Replacing residues in a nanobody against an MIP18 family-like protein

The target was an MIP18 family-like domain-containing protein from Hyphomicrobiales, possibly a single domain of it. Its binding site combined strands, helices and loops, offering hydrophobic side chains alongside charged ones.

Target sequence: MREAFQQAEVIERIRQQLSSVIDPEIGRGIVEMGLIYLIEAGPAGDVHIMMTTTTKGCPASAFLADAVRACAGSVIGVTNVDVELTYDPPWNPSMMAP

Starting nanobody: EVQLVESGGRLVRTGGSLRLSCAASGYTVSLYTTGWFRQAPGKEREVVAAILGIVGRTWYADSVKGRFTISRDNAKNTVYLQMNSLKPEDTAVYYCARARYRDTLYSGYGDYDYWGQGTQVTVSS

Predicted complex (target, then binder):
């Protein structure tokens, strides 16, 4: 329980940091847009993030992935970040926060 | 309002199979983590399985791994728990629940904020 609580708190802090990352095409936060599919954190502070972009092959995808990596890496307790870009499932507008 | 309704619980013999259903409304099962929990008499409620809505990643408690399968039908907005090779220790009220966040596959009871009323599964010798 204590270990699960610590990991959950790290994930929450990561989500908060990611909320500041803006999609340059739409001008809205990537968390609000539903571009973050999964955040996982291990006990050693290893973090895995699955994310997408609104369009496959978007030139901004590498920039966004780098921004996500940097933001997640800034959280206390995080030792490394692996960002996986995926289009399965493809993003659609229903994934945006209401 | 978010609502979850479990069904399918009944009496089965040891070694039998049963499928539980969790009909959800007020949220989309493909966008949120949904979990199955169970509570046996005199015991604490425990997580059994969970499915992450967007990517469909699944998680199982060690006690049920290989015997239970969580799945969903997005068109019906319904999550299922297929239970095979049932044992008397699987006897419990089974609950489905929605996790607070869409991006994590956590198994902790406190991470779930909406609950159904439960369905009784009884496994006889």
């Amino acid at each position: 329980m204590r270990e699960a609580f610590q990991q959950a708190e790290v994930i929450e802090r990561i989500r908060q940091q990611l909320s500041s990352v803006i999609d340059p095409e739409i001008g809205r936060g990537i968390v609000e847009m539903g571009l973050i599919y999964l955040i996982e954190a291990g006990p050693a502070g290893d973090v895995h993030i699955m994310m997408t972009t609104t369009t496959k092959g978007c030139p901004a995808s590498a920039f966004l992935a780098d921004a996500v990596r940097a933001c997640a890496g800034s959280v206390i307790g995080v030792t490394n970040v692996d960002v996986e870009l995926t289009y399965d499932p493809p993003w659609n507008p229903s994934m945006m926060a209401p | 309002e978010v609502q979850l309704v479990e069904s399918g619980g009944r009496l089965v013999r040891t070694g039998g199979s049963l499928r539980l259903s969790c009909a959800a409304s007020g949220y989309t099962v493909s966008l949120y983590t949904t979990g199955w929990f169970r509570q046996a008499p005199g015991k604490e409620r425990e997580v059994v399985a969970a499915i992450l809505g967007i990517v469909g990643r699944t998680w199982y408690a060690d006690s049920v791994k290989g015997r239970f399968t969580i799945s969903r039908d997005n068109a019906k907005n319904t999550v299922y728990l297929q239970m095979n090779s049932l044992k008397p220790e699987d006897t419990a009220v089974y609950y489905c629940a929605r996790a607070r966040y869409r991006d994590t596959l956590y198994s902790g009871y406190g991470d779930y904020d909406y609950w159904g009323q439960g369905t009784q599964v009884t496994v006889s010798s």

All structures and effects on binding described here were computed, not measured in a laboratory. Residues are numbered sequentially along each chain, without an antibody numbering scheme.

At the start, the binder's CDR2 loop laid Leu52, Ile54 and Val55 over target Tyr37, Leu38, Met50 and Pro89, while its Arg57 formed a salt bridge with target Glu40. In CDR3, Tyr101 and Asp103 met target Arg15, and Arg102 reached the backbone of target Met95. Each trial modified the best design so far, called the parent.

After T33A, L52N and G108P in trial 1, the binder was predicted to bind more tightly. Asn52 kept leucine's contact with target Leu38, and its amide added a hydrogen bond to the backbone of target Tyr37. In CDR3, Pro108 rested on target Ala4, where glycine had made no lasting contact, and neighbouring contacts rearranged. Position 33, in CDR1, stayed off the target. The three replacements could not be credited separately, and all were carried forward.

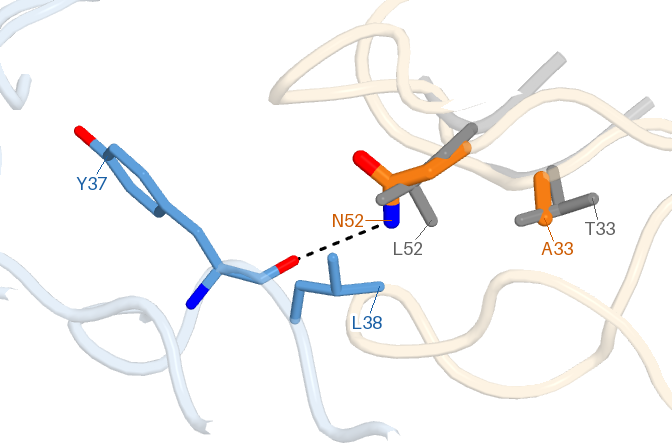
L52N and T33A with target Tyr37 and Leu38, showing old side chains in gray, new ones in orange and target residues in blue. Here and below, any dashes link polar atoms that lie close in one sampled model; the text counts only contacts that most of the models share.

Introducing S107A in trial 2 improved predicted binding. Neither side chain at this CDR3 position steadily touched the target, but binder Pro108 gained contact with target Ala8 as binder Tyr109 left target Phe5. Removing the hydroxyl may have helped indirectly, by changing how the loop sat. Ala107 joined the parent.

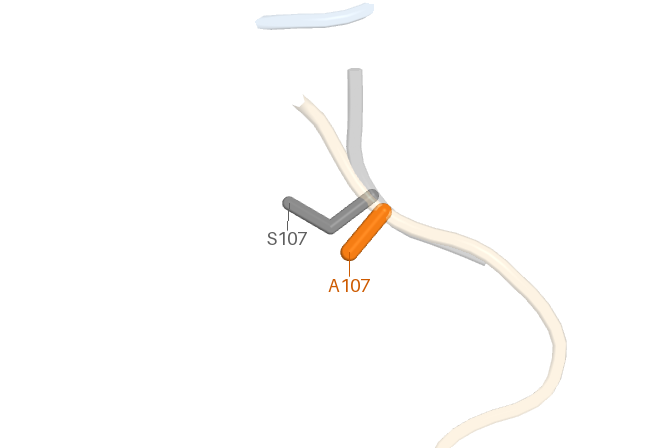
S107A, with no target residue near enough to be drawn.

In trial 3, L105H was strongly unfavorable for predicted binding. Leu105 in CDR3 had only grazed target Leu38 and Glu40. Histidine brushed target Ile11, Leu38 and Ile39, and binder Asp103 lost its packing against Leu38. A polar ring may have suited these hydrophobic surroundings poorly, and leucine was retained.

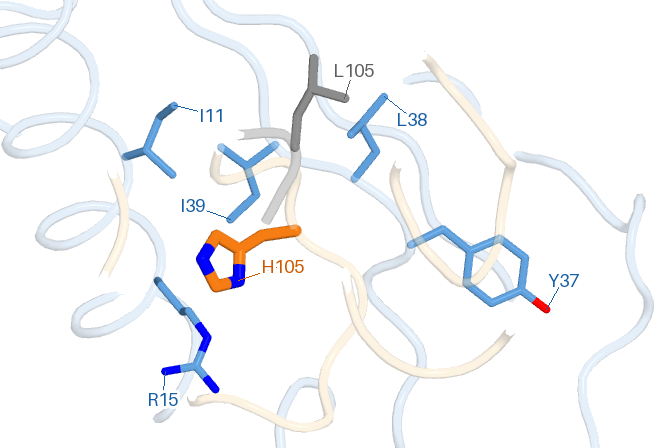
L105H with target Ile11, Arg15, Leu38 and Ile39, the parent overlaid on the new pose.

After D103V in trial 4, the binder was expected to bind far more loosely. Valine preserved the backbone-to-backbone hydrogen bond with target Ile39 and lay against target Arg15, Ile36 and Ile39, but could not reproduce aspartate's salt bridge with Arg15. Hydrophobic contact apparently did not compensate for the lost charge pair, and the parent stood.

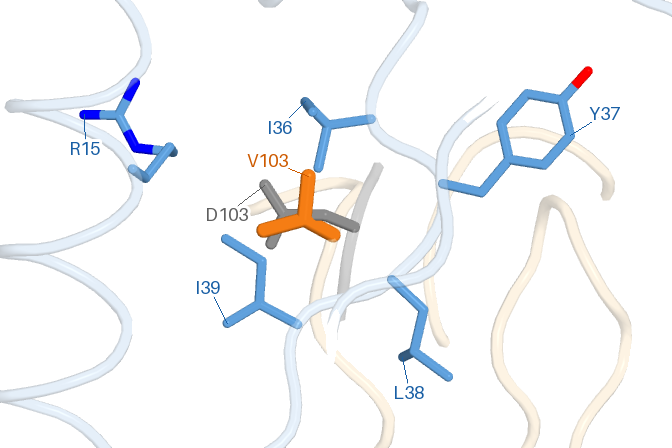
D103V with target Arg15 and Ile36 through Ile39.

Combining Y101Q and D103I in trial 5 brought a steep decline in predicted binding. Gln101 lay against target Arg15 as tyrosine had, but Ile103 lost both the salt bridge and the backbone hydrogen bond, touching target Ile36 instead, and the binder shifted. The rejected pair fitted a need for Asp103, although Gln101 may have contributed.

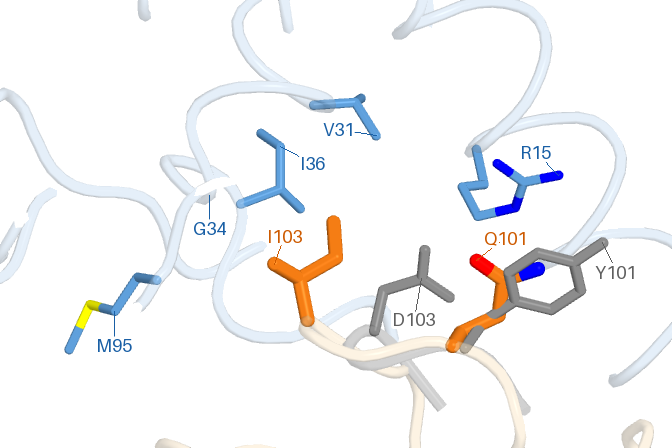
Y101Q and D103I with target Arg15, Val31, Ile36 and Met95, the parent overlaid on the new pose.

In trial 6, Y101R, R102F and D103V were together highly unfavorable for modelled binding. In a shifted pose, Arg101 hydrogen-bonded to the target backbone at Ser94, Met95 and Met96, much as Arg102 had at the latter two. Phe102 settled against target Val31, Glu32 and Ala97, while Val103 scarcely reached target Arg15. The new contacts seemingly did not offset those surrendered, and none of the replacements was kept.

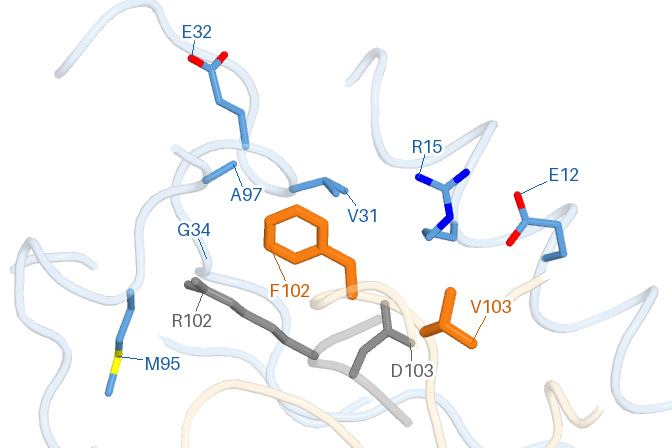
R102F and D103V with target Arg15, Val31, Glu32, Met95 and Ala97.

After L105I in trial 7, predicted binding was much weaker. Isoleucine actually made fuller contact with target Leu38 and Glu40, but binder Asp103 lost Leu38, as it had with His105, and binder Arg102 lost its hydrogen bond to target Met96. Since a hydrophobic isomer also fared badly, leucine's shape may have mattered for positioning CDR3. Leu105 stayed.

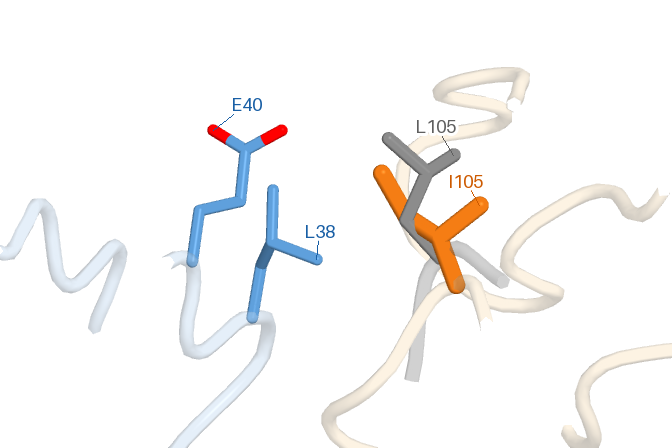
L105I with target Leu38 and Glu40.

Introducing R57Q in trial 8 caused a large fall in computed binding. Arginine had both lain across target Leu38 and paired with target Glu40, whereas glutamine offered only a hydrogen bond to Glu40. The shorter, neutral side chain probably lacked the reach and charge for both jobs, and arginine remained.

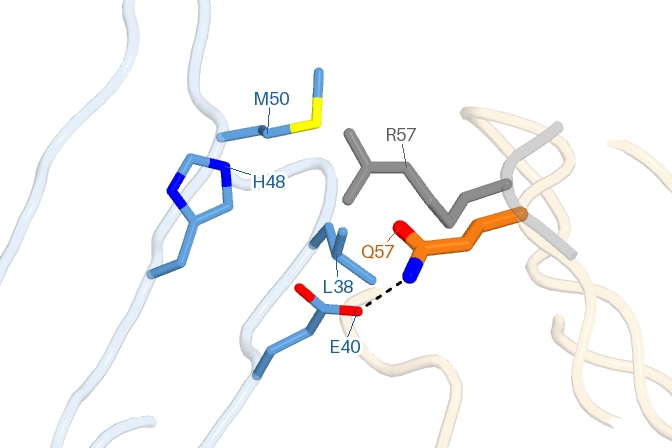
R57Q with target Leu38, Glu40, His48 and Met50.

In trial 9, V29I with D111L was favorable for predicted binding. Position 29 in CDR1 made no persistent target contact before or after. In CDR3, Leu111 skimmed target Ala8, as aspartate had, and also Glu12, while binder Pro108 picked up contact with target Ala4. Removing a negative charge near Glu12 may have helped, but neither replacement was tested alone. Both entered the parent.

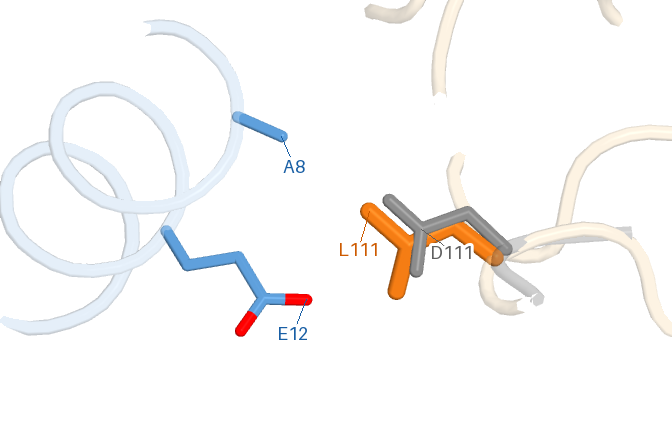
D111L with target Ala8 and Glu12.

After R57S and D103Q in trial 10, the binder was predicted to hold far more loosely. Both salt bridges vanished and the pose moved. Ser57 hardly reached target Leu38, while Gln103 turned to target Ile36 and the backbone of Val31. Polar side chains seemed poor substitutes for charged ones, and the pair was dropped.

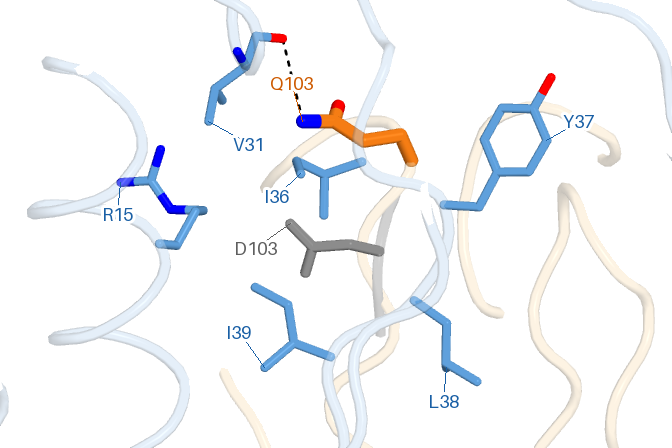
D103Q with target Arg15, Val31 and Ile36 through Ile39.

Introducing Y101D and D103A in trial 11 sharply reduced predicted binding. Asp101 took over the salt bridge with target Arg15, but Ala103 lost the contacts with target Leu38 and Ile39, including the backbone hydrogen bond. This suggested that the acid's placement mattered, although losing tyrosine may also have cost something. The parent was unchanged.

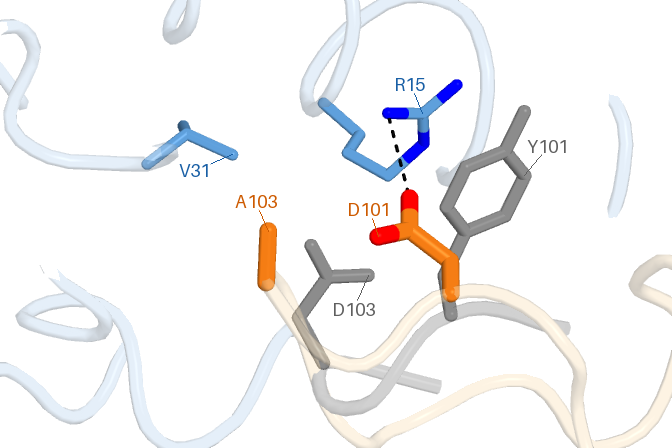
Y101D and D103A with target Arg15 and Val31, the parent overlaid on the new pose.

In trial 12, P108G with L111V was very unfavorable for computed binding. Proline had covered Ala4, Phe5 and Ala8 on the target helix, whereas neither Gly108 nor Val111 held any steady contact. Lost hydrophobic packing and a more flexible loop were plausible causes, and both replacements were discarded.

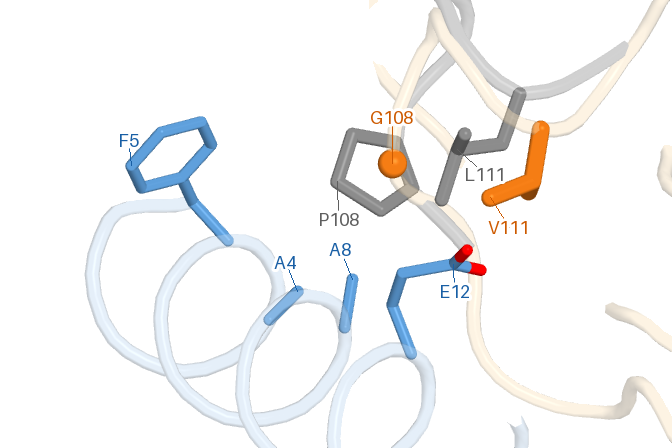
P108G and L111V with target Ala4, Phe5, Ala8 and Glu12.

After R57F and R102L in trial 13, much looser binding was predicted. Phe57 lay on target Met50 instead of pairing with Glu40, Leu102 could not supply arginine's hydrogen bond to target Met95, and the binder moved. These polar partners apparently gained little from hydrophobic replacements, and both arginines were kept.

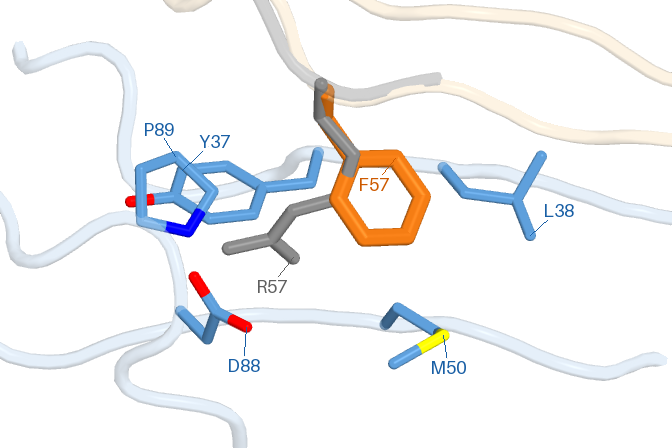
R57F with target Tyr37, Leu38, Met50 and Pro89, the parent overlaid on the new pose.

Combining N52W and R102M in trial 14 produced a large decline in predicted binding. The variant could not be placed reliably on the target, so its contacts were unknown. It removed two side chains that had hydrogen-bonded to the target backbone, and tryptophan may have been too bulky beside target Leu38. It was set aside.

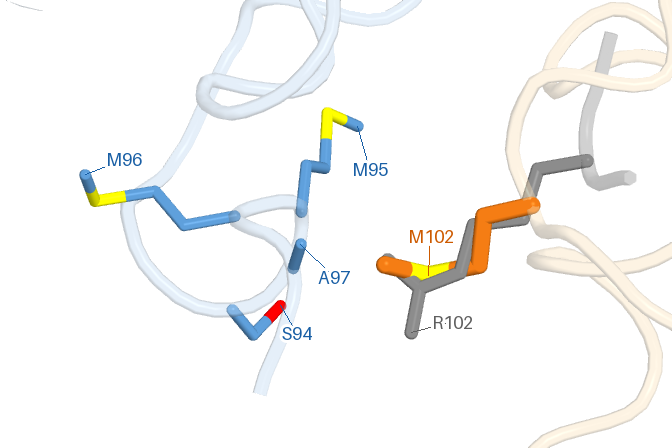
R102M with target Ser94 through Ala97, the variant overlaid on the parent's pose.

In trial 15, R102S with D103R was strongly unfavorable for predicted binding. Again no dependable pose emerged. Arg103 might have been repelled by target Arg15, and Ser102 might have fallen short of target Met95, but there were no contacts to confirm either idea. The parent stood.

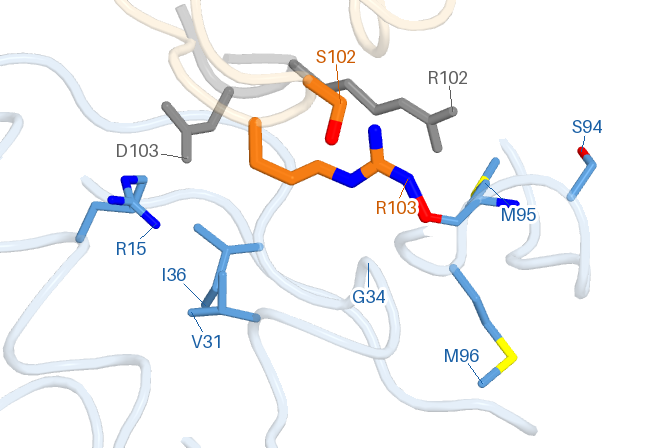
R102S and D103R with target Arg15, Ile36, Met95 and Met96.

After R57H and Y101A in trial 16, the binder was expected to bind much more weakly. His57 still touched target Leu38 but made only a hydrogen bond with Glu40, and Ala101 lost contact with target Arg15. Histidine is mostly uncharged at neutral pH, so the result echoed R57Q, though either replacement could have contributed. Neither was kept.

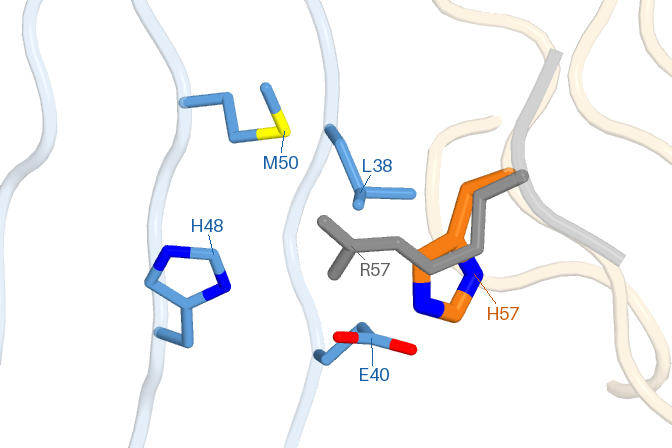
R57H with target Leu38, Glu40, His48 and Met50.

The best design came from trial 9 and carried V29I, T33A, L52N, S107A, G108P and D111L. It was predicted to bind far better than the starting nanobody, with a confidently modelled interface.

Final nanobody: EVQLVESGGRLVRTGGSLRLSCAASGYTISLYATGWFRQAPGKEREVVAAINGIVGRTWYADSVKGRFTISRDNAKNTVYLQMNSLKPEDTAVYYCARARYRDTLYAPYGLYDYWGQGTQVTVSS

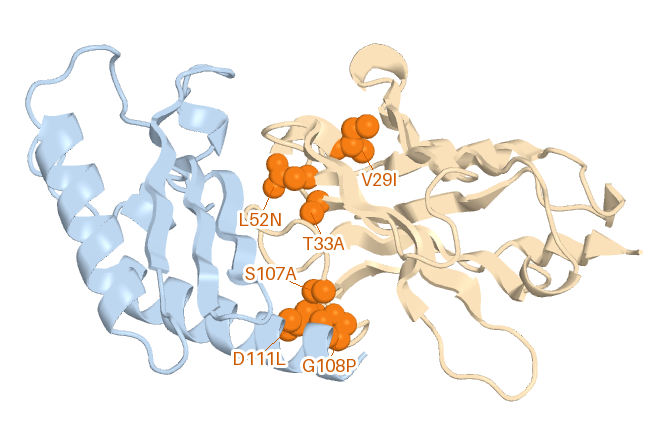
The final complex, with the target pale blue, the binder pale orange and side chains that differ from the start as orange spheres.

The predictions favored a binder with two charged anchors: Arg57 paired with target Glu40, and Asp103 paired with target Arg15 while its backbone bonded to target Ile39. In CDR2, the favored design placed a small amide at 52 against the target backbone, with the untested hydrophobic Ile54 and Val55 over target Tyr37. In CDR3, the predictions preferred leucine at 105 and alanine at 107. They also supported Pro108 on the target helix, uncharged Leu111 near target Glu12, aromatic Tyr101 on target Arg15 and a long hydrogen-bond donor, Arg102, at target Met95, although these were only varied in combinations. The changes to avoid were neutralizing either anchor, moving or reversing the charge at 103, and reshaping Leu105, even when a replacement offered new contacts.